# Antibody mutations against a Thermus DUF6883 domain-containing protein

The target, a DUF6883 domain-containing protein from Thermus: MALGFSPEAPEALEEALLRHTEEAEEVARRPGFLGQGLVLVLRGPLRGPRREVLLQSVWYLEEEGAAARLVTAYPWRGR

The starting Fv, with heavy (HC) and light (LC) chains each numbered sequentially: VH: DVQLQESGPGLVKPSQSLSLTCTVTGYSITSEGLYNWIRQFPGNKLEWMGYIDYDDILIYNPSLKSRISITRDTSKNQFFLQLNSVTTEDTATYYCAIVISGTLYWGQGTLVTVSA VL: DIVLTQSPTIMSVSPGEKVTLTCSASSSIGSNYLYWYQQKPGSSPKVWIYSASKLASGVPARFSGSGSGTSYSLTISSMEAEDAASYFCLQDANYLPTFGGGTKLELK

Backbone model:
Amino acid sequence: MALGFSPEAPEALEEALLRHTEEAEEVARRPGFLGQGLVLVLRGPLRGPRREVLLQSVWYLEEEGAAARLVTAYPWRGR
Amino acid sequence: DVQLQESGPGLVKPSQSLSLTCTVTGYSITSEGLYNWIRQFPGNKLEWMGYIDYDDILIYNPSLKSRISITRDTSKNQFFLQLNSVTTEDTATYYCAIVISGTLYWGQGTLVTVSA
Amino acid sequence: DIVLTQSPTIMSVSPGEKVTLTCSASSSIGSNYLYWYQQKPGSSPKVWIYSASKLASGVPARFSGSGSGTSYSLTISSMEAEDAASYFCLQDANYLPTFGGGTKLELK
Repeated sequence: MALGFSPEAPEALEEALLRHTEEAEEVARRPGFLGQGLVLVLRGPLRGPRREVLLQSVWYLEEEGAAARLVTAYPWRGR
Repeated sequence: DVQLQESGPGLVKPSQSLSLTCTVTGYSITSEGLYNWIRQFPGNKLEWMGYIDYDDILIYNPSLKSRISITRDTSKNQFFLQLNSVTTEDTATYYCAIVISGTLYWGQGTLVTVSA
Repeated sequence: DIVLTQSPTIMSVSPGEKVTLTCSASSSIGSNYLYWYQQKPGSSPKVWIYSASKLASGVPARFSGSGSGTSYSLTISSMEAEDAASYFCLQDANYLPTFGGGTKLELK
């Protein structure tokens, strides 16, 4: 946990991810697997207690306007 | 027209890494599509492992996230699976598969046995 | 995860008999997200039915699919020898596609 998050206190990570979603830029929008649903890709800062990173996060919605679920996230290195 | 062929070692020892190559002909992997790995265990259970898309967007099955890596080499029209820290429970037939316009195209499958 | 349950694991059916294979989902899914695949020994799976009820190209008319919510079925109106295979349901209603455990359909 180079960012300083504790697995025993998940609320800090959840709050940091919410801020990430508010500050991030949408960099891609895709249909889901086999053409159903919606995948959104966001890129922006994730601020941990110790440091921040540029994060790429991937979110899934069953349809436009539905609640989003985090699929995956990883540091973005600009490839 | 699209053809997929898996290749790689058929036998891997526990704690090592499993590495497979999918060679694609009849379709460019830079084209729109999802480039997947799917495995079938003894007893026929199927598991979707993850994909890389044409823009290098990655989605992995959460059960594998700490161990899986999917990459590609567009100059060779190939994409790859690496699964780290394997156990005998990773013995399966591994398929590469491409989603093009909502249709899933499967490779031939390759058996990988994890055994001491 | 949406768990798809198929039973029985093996079904033996005489030629000409009606066959009904079932797929139960752990939570409700839209029928557009439900697929059936046929797999013969030594071959990869092939899409057979999509959107719960629509036949893939080349699938004989004796096949049909139905269902909604948590309950789906594949029906063969009259069993033929070439229909002996394993049949899997698949859902893609979320980012994690999942397969049923399959039913092996054998000719008696």

All structures and binding changes here are computed predictions, unconfirmed by measurement.

## The target's Tyr74 strand and Phe33 loop

Here's the takeaway from the first trial, HC Leu58Phe: predicted binding improves. In CDR-H2, the leucine only grazes target Thr72 and Tyr74. Phenylalanine rests against Tyr74 and gains a backbone hydrogen bond with it, although LC Tyr33 loses its bond to the target's Glu62 backbone. The broad ring probably suits this strand better, and the mutant becomes the baseline.

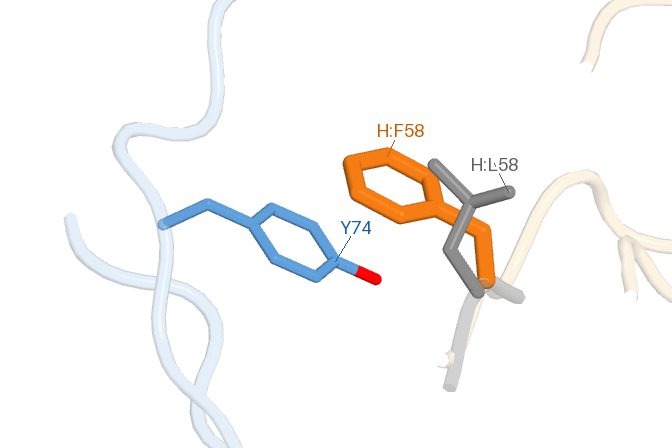
HC Leu58Phe beside target Tyr74, with the old side chain gray, the new one orange and the target blue. In every panel, a dashed line is a polar contact in that particular model; the text counts only contacts that most of the models share.

Per the model, HC Asn36Phe moves binding downward from the baseline. This CDR-H1 position goes from brushing target Phe33 to packing against it. Elsewhere, LC Asn94 gains a hydrogen bond to target Arg69, while LC Ala93 loses its backbone bond to target Tyr60. The added ring may crowd the interface, and it is not kept.

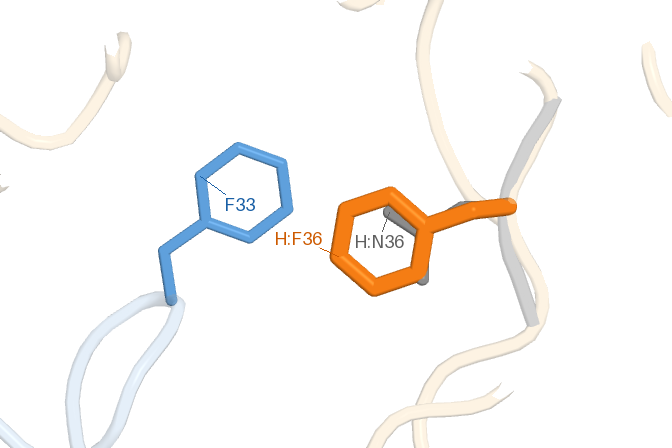
HC Asn36Phe near target Phe33.

For HC Phe58Ile/LC Asn32Ser/LC Asp92Ser, the predicted effect on binding is unfavorable. Isoleucine gives up the hold on target Tyr74. LC Ser32, in CDR-L1, preserves a backbone hydrogen bond with target Gln36. LC Ser92, in CDR-L3, stays against target Leu34 but trades contact with Phe33 for a bond to Gln36. Losing the ring is a plausible cause, though this trial cannot isolate it.

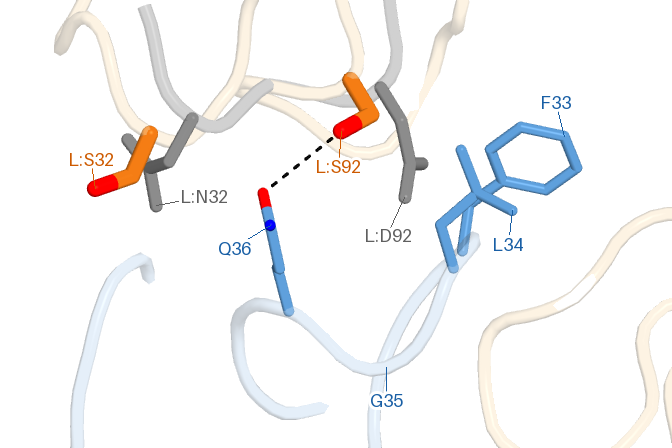
LC Asp92Ser and LC Asn32Ser with target Phe33, Leu34, Gly35 and Gln36.

Checked in silico, HC Phe58Leu/HC Gly102Tyr/LC Asn32Ser looks like a downgrade. In CDR-H3, the tyrosine covers target Pro31, Leu34 and Gly35, where glycine made little contact, and HC Leu104 reaches target Phe33. However, HC Leu58 loosens the contact with target Tyr74, and LC Ser32 lacks the bond to target Gln36. The new packing apparently fails to repay those losses.

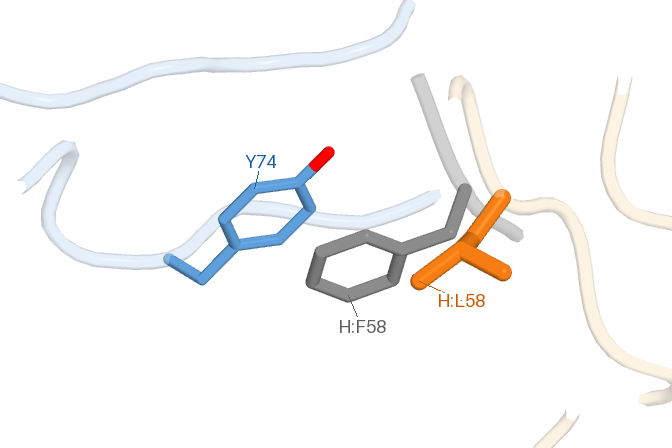
HC Phe58Leu beside target Tyr74.

The takeaway for LC Asp92Ser alone is that predicted binding holds steady. Serine keeps the aspartate's contact with target Leu34 and lets go of Phe33. A negative charge seems unnecessary beside these hydrophobic residues, which also makes this mutation an unlikely sole cause of the earlier triple's decline. The baseline still carries only HC Leu58Phe.

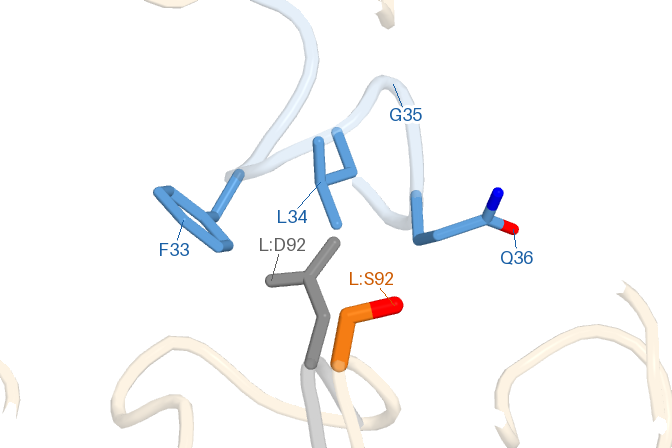
LC Asp92Ser beside target residues Phe33 through Gln36.

## CDR-L3 and its neighbors

With LC Tyr95Asp, modelled binding moves upward. The tyrosine lies against target Tyr60 and Val71. Aspartate contacts target Phe33, Val39 and Tyr60, and hydrogen-bonds to the Phe33 backbone. A short carboxylate is a good acceptor for a backbone NH, which may explain the gain.

The contacts around target Arg30 also reorganize. HC Tyr51 gains a hydrogen bond to it and, with HC Leu34, packs against it, while HC Tyr54 loses its hydrogen bond and HC Asp55 its salt bridge. LC Ala93 also releases target Tyr60. The mutation joins the baseline.

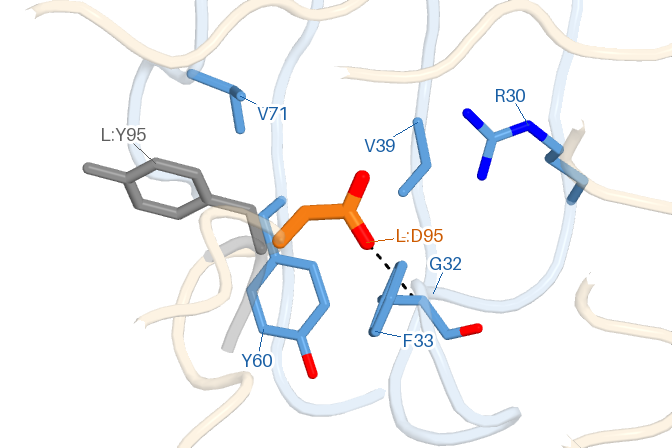
LC Tyr95Asp among target Arg30, Gly32, Phe33, Val39, Tyr60 and Val71.

The computed effect of HC Asp53Glu/HC Ile59Gln/LC Asp92Thr is strongly unfavorable. In CDR-H2, glutamate preserves the salt bridge to target Arg30, but glutamine retains only Val71 of the target's Val58 and Val71 pair. Threonine loses a hydrogen bond to the target's Leu34 backbone, and contacts from HC Trp48, HC Tyr51 and LC Asn32 also drop away. A polar amide may suit the valines poorly, though the blame cannot be assigned to one mutation.

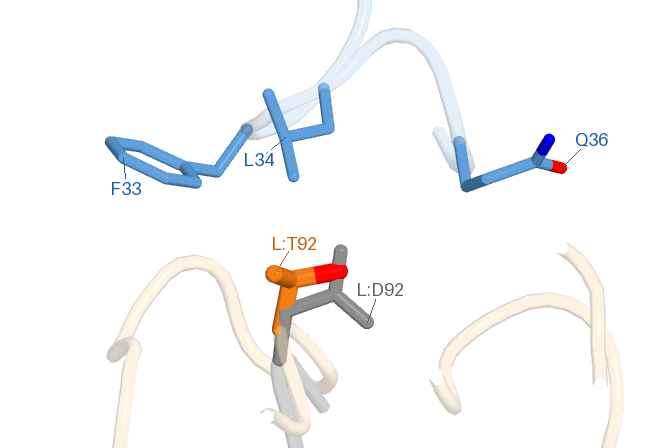
LC Asp92Thr with target Phe33, Leu34 and Gln36.

In silico, LC Asp92Ser/LC Asn94Met/LC Pro97Ile looks like an upgrade. Methionine replaces a hydrogen bond to target Arg69 with packing against Arg69 and Tyr60, a natural role for a flexible, nonpolar side chain. Isoleucine, like proline, touches target Phe33. Serine also touches Phe33 but leaves Leu34.

Meanwhile, LC Asp95 gains a salt bridge to target Arg30 and contact with Gly32, although HC Leu34, HC Trp48 and LC Asn32 each give up an interaction. The reshaped CDR-L3 may position that aspartate better. The credit belongs to the group, and all three mutations enter the baseline.

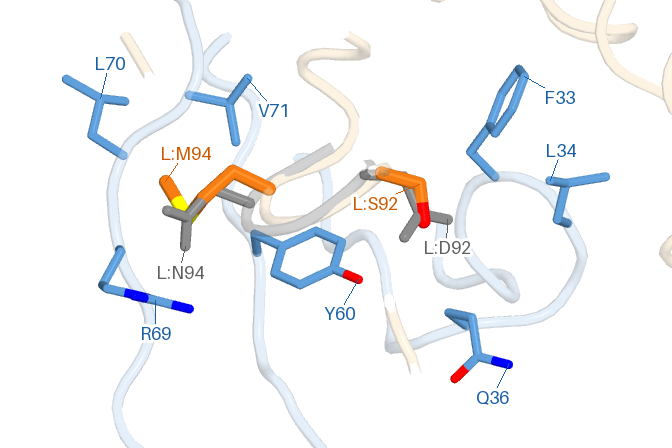
LC Asn94Met and LC Asp92Ser with target Phe33, Leu34, Tyr60 and Arg69.

Here's the takeaway for LC Ser31Thr: predicted binding is about the same. Neither residue at this CDR-L1 position engages the target consistently, so the extra methyl group presumably has nothing to act on. Serine stays.

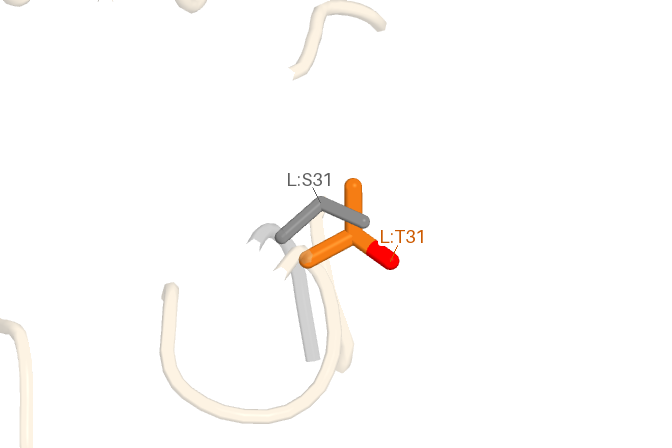
LC Ser31Thr, with no target residue close enough to draw.

According to the model, HC Phe58Leu/LC Tyr35Phe/LC Ser92Asn sends binding downward. This time leucine keeps the interactions with target Tyr74. LC Phe35, in CDR-L1, still meets target Leu34, and asparagine adds a hydrogen bond to the target's Phe33 backbone. These contacts do not explain the decline, although the first trial also favored phenylalanine over leucine at HC 58.

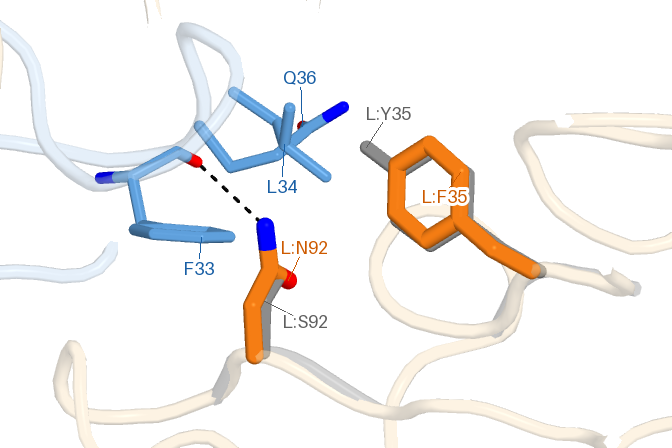
LC Ser92Asn and LC Tyr35Phe with target Phe33, Leu34 and Gln36.

## Around target Arg30 and Tyr60

For HC Asp53Trp/LC Tyr35Val/LC Asp95Leu, the predicted effect is severely unfavorable. Tryptophan and leucine both find hydrophobic contacts, including target Val39, but neither can keep its predecessor's salt bridge to target Arg30. Leucine also loses the bond to the target's Phe33 backbone, and valine scarcely reaches Leu34. HC Tyr51 disengages from Arg30 as HC Asp55 pairs with it, and LC Asn32 releases target Gln36. Nonpolar bulk appears to be a poor substitute for this polar network.

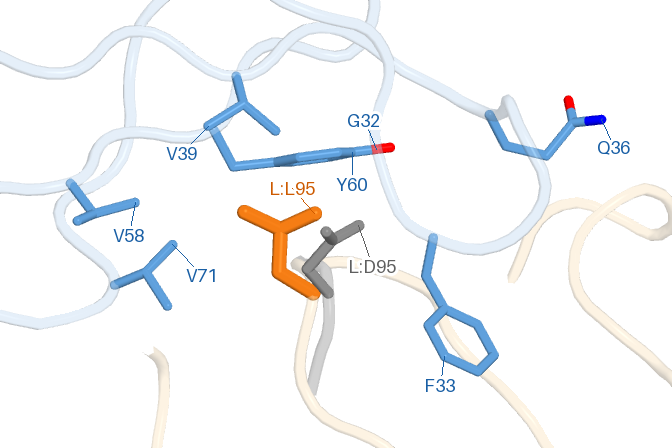
LC Asp95Leu among target Gly32, Phe33, Val39, Tyr60 and Val71.

Checked computationally, HC Leu104Gly/LC Asn32Ile/LC Tyr33Trp looks like a wash. Glycine removes a marginal CDR-H3 contact, isoleucine swaps a hydrogen bond to target Gln36 for packing, and HC Tyr51 leaves target Phe33. Tryptophan, in CDR-L1, shifts from target Gln36 toward Glu62 but still packs against and hydrogen-bonds to Tyr60. Another aromatic donor may therefore serve here, though gains and losses could be cancelling. None is adopted.

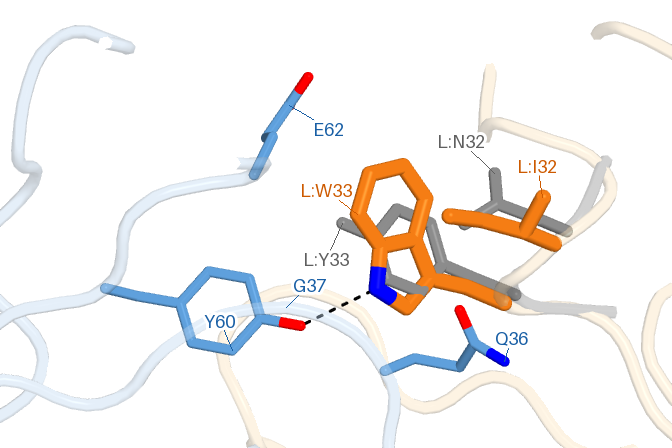
LC Tyr33Trp and LC Asn32Ile with target Gln36, Gly37, Tyr60 and Glu62.

The takeaway for HC Asp53Arg is that predicted binding deteriorates sharply. The salt bridge to target Arg30 gives way to two positive charges close together. HC Tyr51 and LC Asp95 lose their hold on Arg30 too, and a new hydrogen bond from HC Tyr54 does not compensate. This single mutation suggests that repulsion here unsettles the surrounding network.

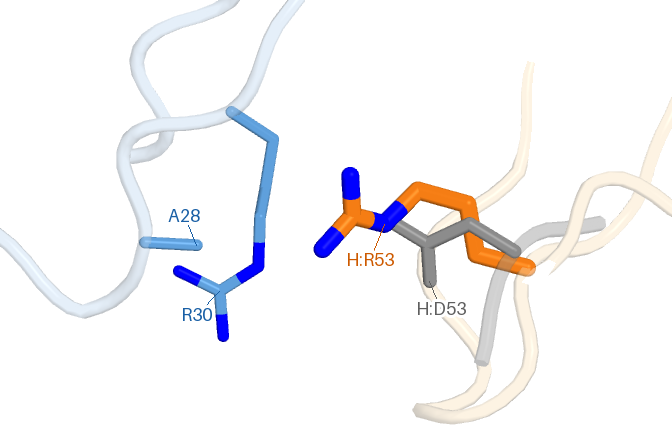
HC Asp53Arg near target Ala28 and Arg30.

Per the model, HC Tyr51Trp moves binding steeply downward. The CDR-H2 tyrosine touches both target Arg30 and Phe33 and hydrogen-bonds to the arginine, whereas tryptophan retains only Phe33. LC Asp95 loses its salt bridge and HC Asp53 its packing, while HC Tyr54 and HC Asp55 engage Arg30 instead. Tyrosine's size and hydroxyl probably hold the arginine where both chains can reach it.

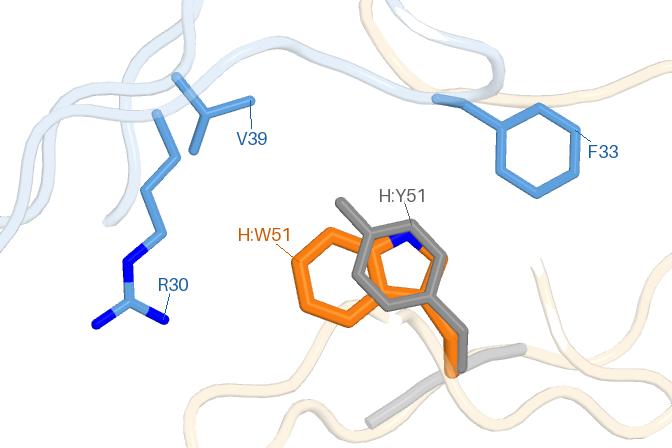
HC Tyr51Trp with target Arg30, Phe33 and Val39.

## CDR-H3 and the light-chain loops

For HC Ser101Asp, the computed effect on binding is neutral. This CDR-H3 position makes no lasting contact with the target before or after, so the added charge seems to find no partner. The baseline is unchanged.

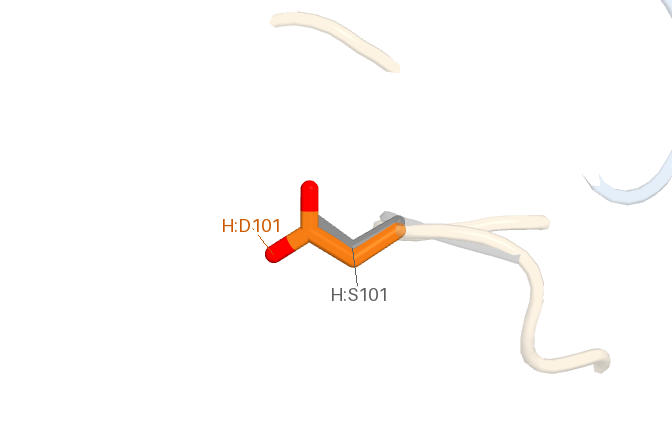
HC Ser101Asp, with no target residue within drawing range.

Tested alone in silico, LC Tyr35Phe looks like an even trade and is not adopted. Either ring sits against target Leu34, suggesting that the hydroxyl is dispensable. This points toward HC Phe58Leu, LC Ser92Asn or a combined effect as the source of the decline when the three came together.

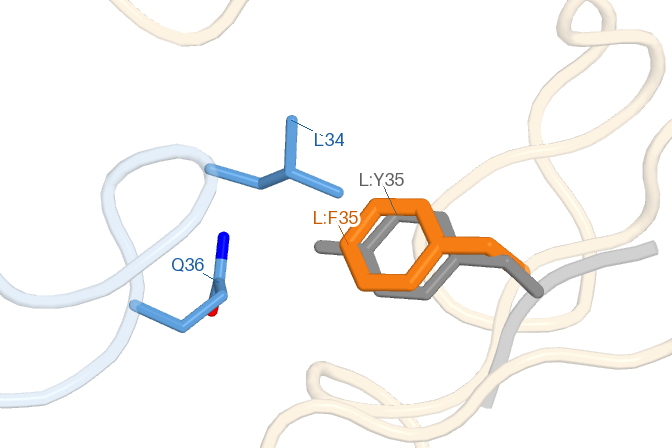
LC Tyr35Phe beside target Leu34 and Gln36.

Here's the takeaway for LC Tyr33Asp/LC Ser92Thr/LC Asp95Tyr: predicted binding deteriorates greatly. LC Asp33 loses target Tyr60 and only skims Gln36, while threonine adds contact with target Leu34. The restored LC Tyr95 lies against target Tyr60 and Val71 but forfeits the Arg30 salt bridge and the Phe33 backbone bond. HC Tyr51 again leaves Arg30 as HC Asp55 pairs with it. The changes at LC 33 and LC 95 are the likeliest causes.

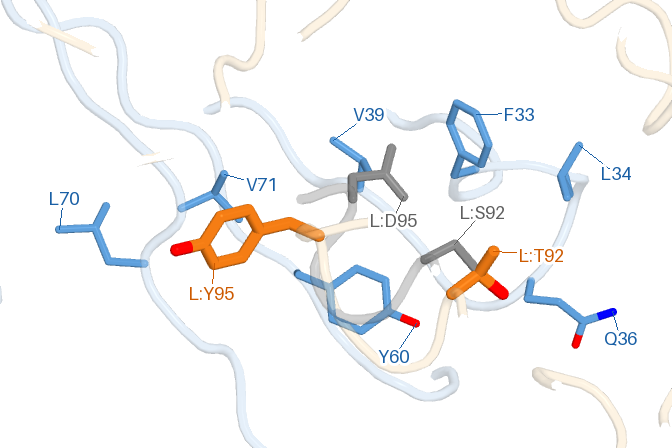
LC Asp95Tyr and LC Ser92Thr with target Phe33, Leu34, Val39, Tyr60 and Val71.

With HC Thr103Leu/LC Tyr33Gly/LC Leu90Tyr, modelled binding falls far below the baseline. Leucine in CDR-H3 loses a faint contact with target Leu34, tyrosine in CDR-L3 gains a firmer one, and HC Asn36 meets target Phe33. Glycine abandons target Gln36 and Tyr60 altogether. LC Asn32 also releases Gln36, and packing around target Arg30 thins. The missing LC 33 ring fits the previous result, though it is never removed on its own.

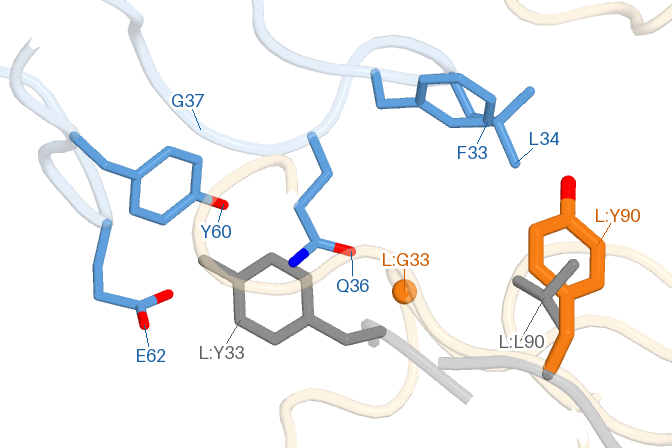
LC Tyr33Gly and LC Leu90Tyr with target Phe33, Leu34, Gln36, Tyr60 and Glu62.

## What this target wants

The best design carries HC Leu58Phe/LC Asp92Ser/LC Asn94Met/LC Tyr95Asp/LC Pro97Ile. It is predicted to bind far better than the starting antibody, with a confidently modelled interface.

Its sequence is: VH: DVQLQESGPGLVKPSQSLSLTCTVTGYSITSEGLYNWIRQFPGNKLEWMGYIDYDDIFIYNPSLKSRISITRDTSKNQFFLQLNSVTTEDTATYYCAIVISGTLYWGQGTLVTVSA VL: DIVLTQSPTIMSVSPGEKVTLTCSASSSIGSNYLYWYQQKPGSSPKVWIYSASKLASGVPARFSGSGSGTSYSLTISSMEAEDAASYFCLQSAMDLITFGGGTKLELK

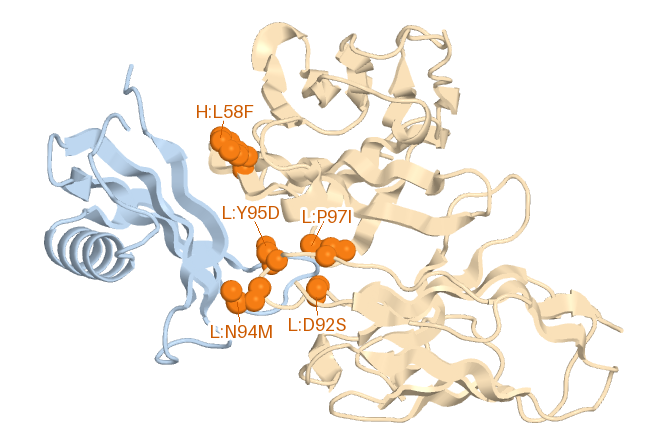
The whole final complex, with the target pale blue, the binder pale orange and side chains that differ from the start as orange spheres.

The predictions favor surrounding target Arg30 with aspartates at HC 53 and LC 95 and tyrosine at HC 51. LC Asp95 also bonds to the target's Phe33 backbone, linking this charged site to the neighboring hydrophobic loop. There, target Phe33 and Leu34 are covered by HC Leu34, HC Val99, LC Ile97 and a ring at LC 35, either tyrosine or phenylalanine, with a small serine at LC 92.

On the target's strands, the predictions favor phenylalanine at HC 58 against Tyr74. The best design keeps HC Ile57, HC Ile59 and LC Leu96 on the target's valines, and meets target Tyr60 with LC Met94 and a hydrogen-bonding aromatic at LC 33, though support for these comes from modelled contacts and grouped mutations.

The predictions disfavor arginine at HC 53, tryptophan at HC 51, phenylalanine at HC 36, and combinations that strip away LC Asp95 or the rings at HC 58 and LC 33. Changes at LC 31 and HC 101, away from the target, bring no predicted gain.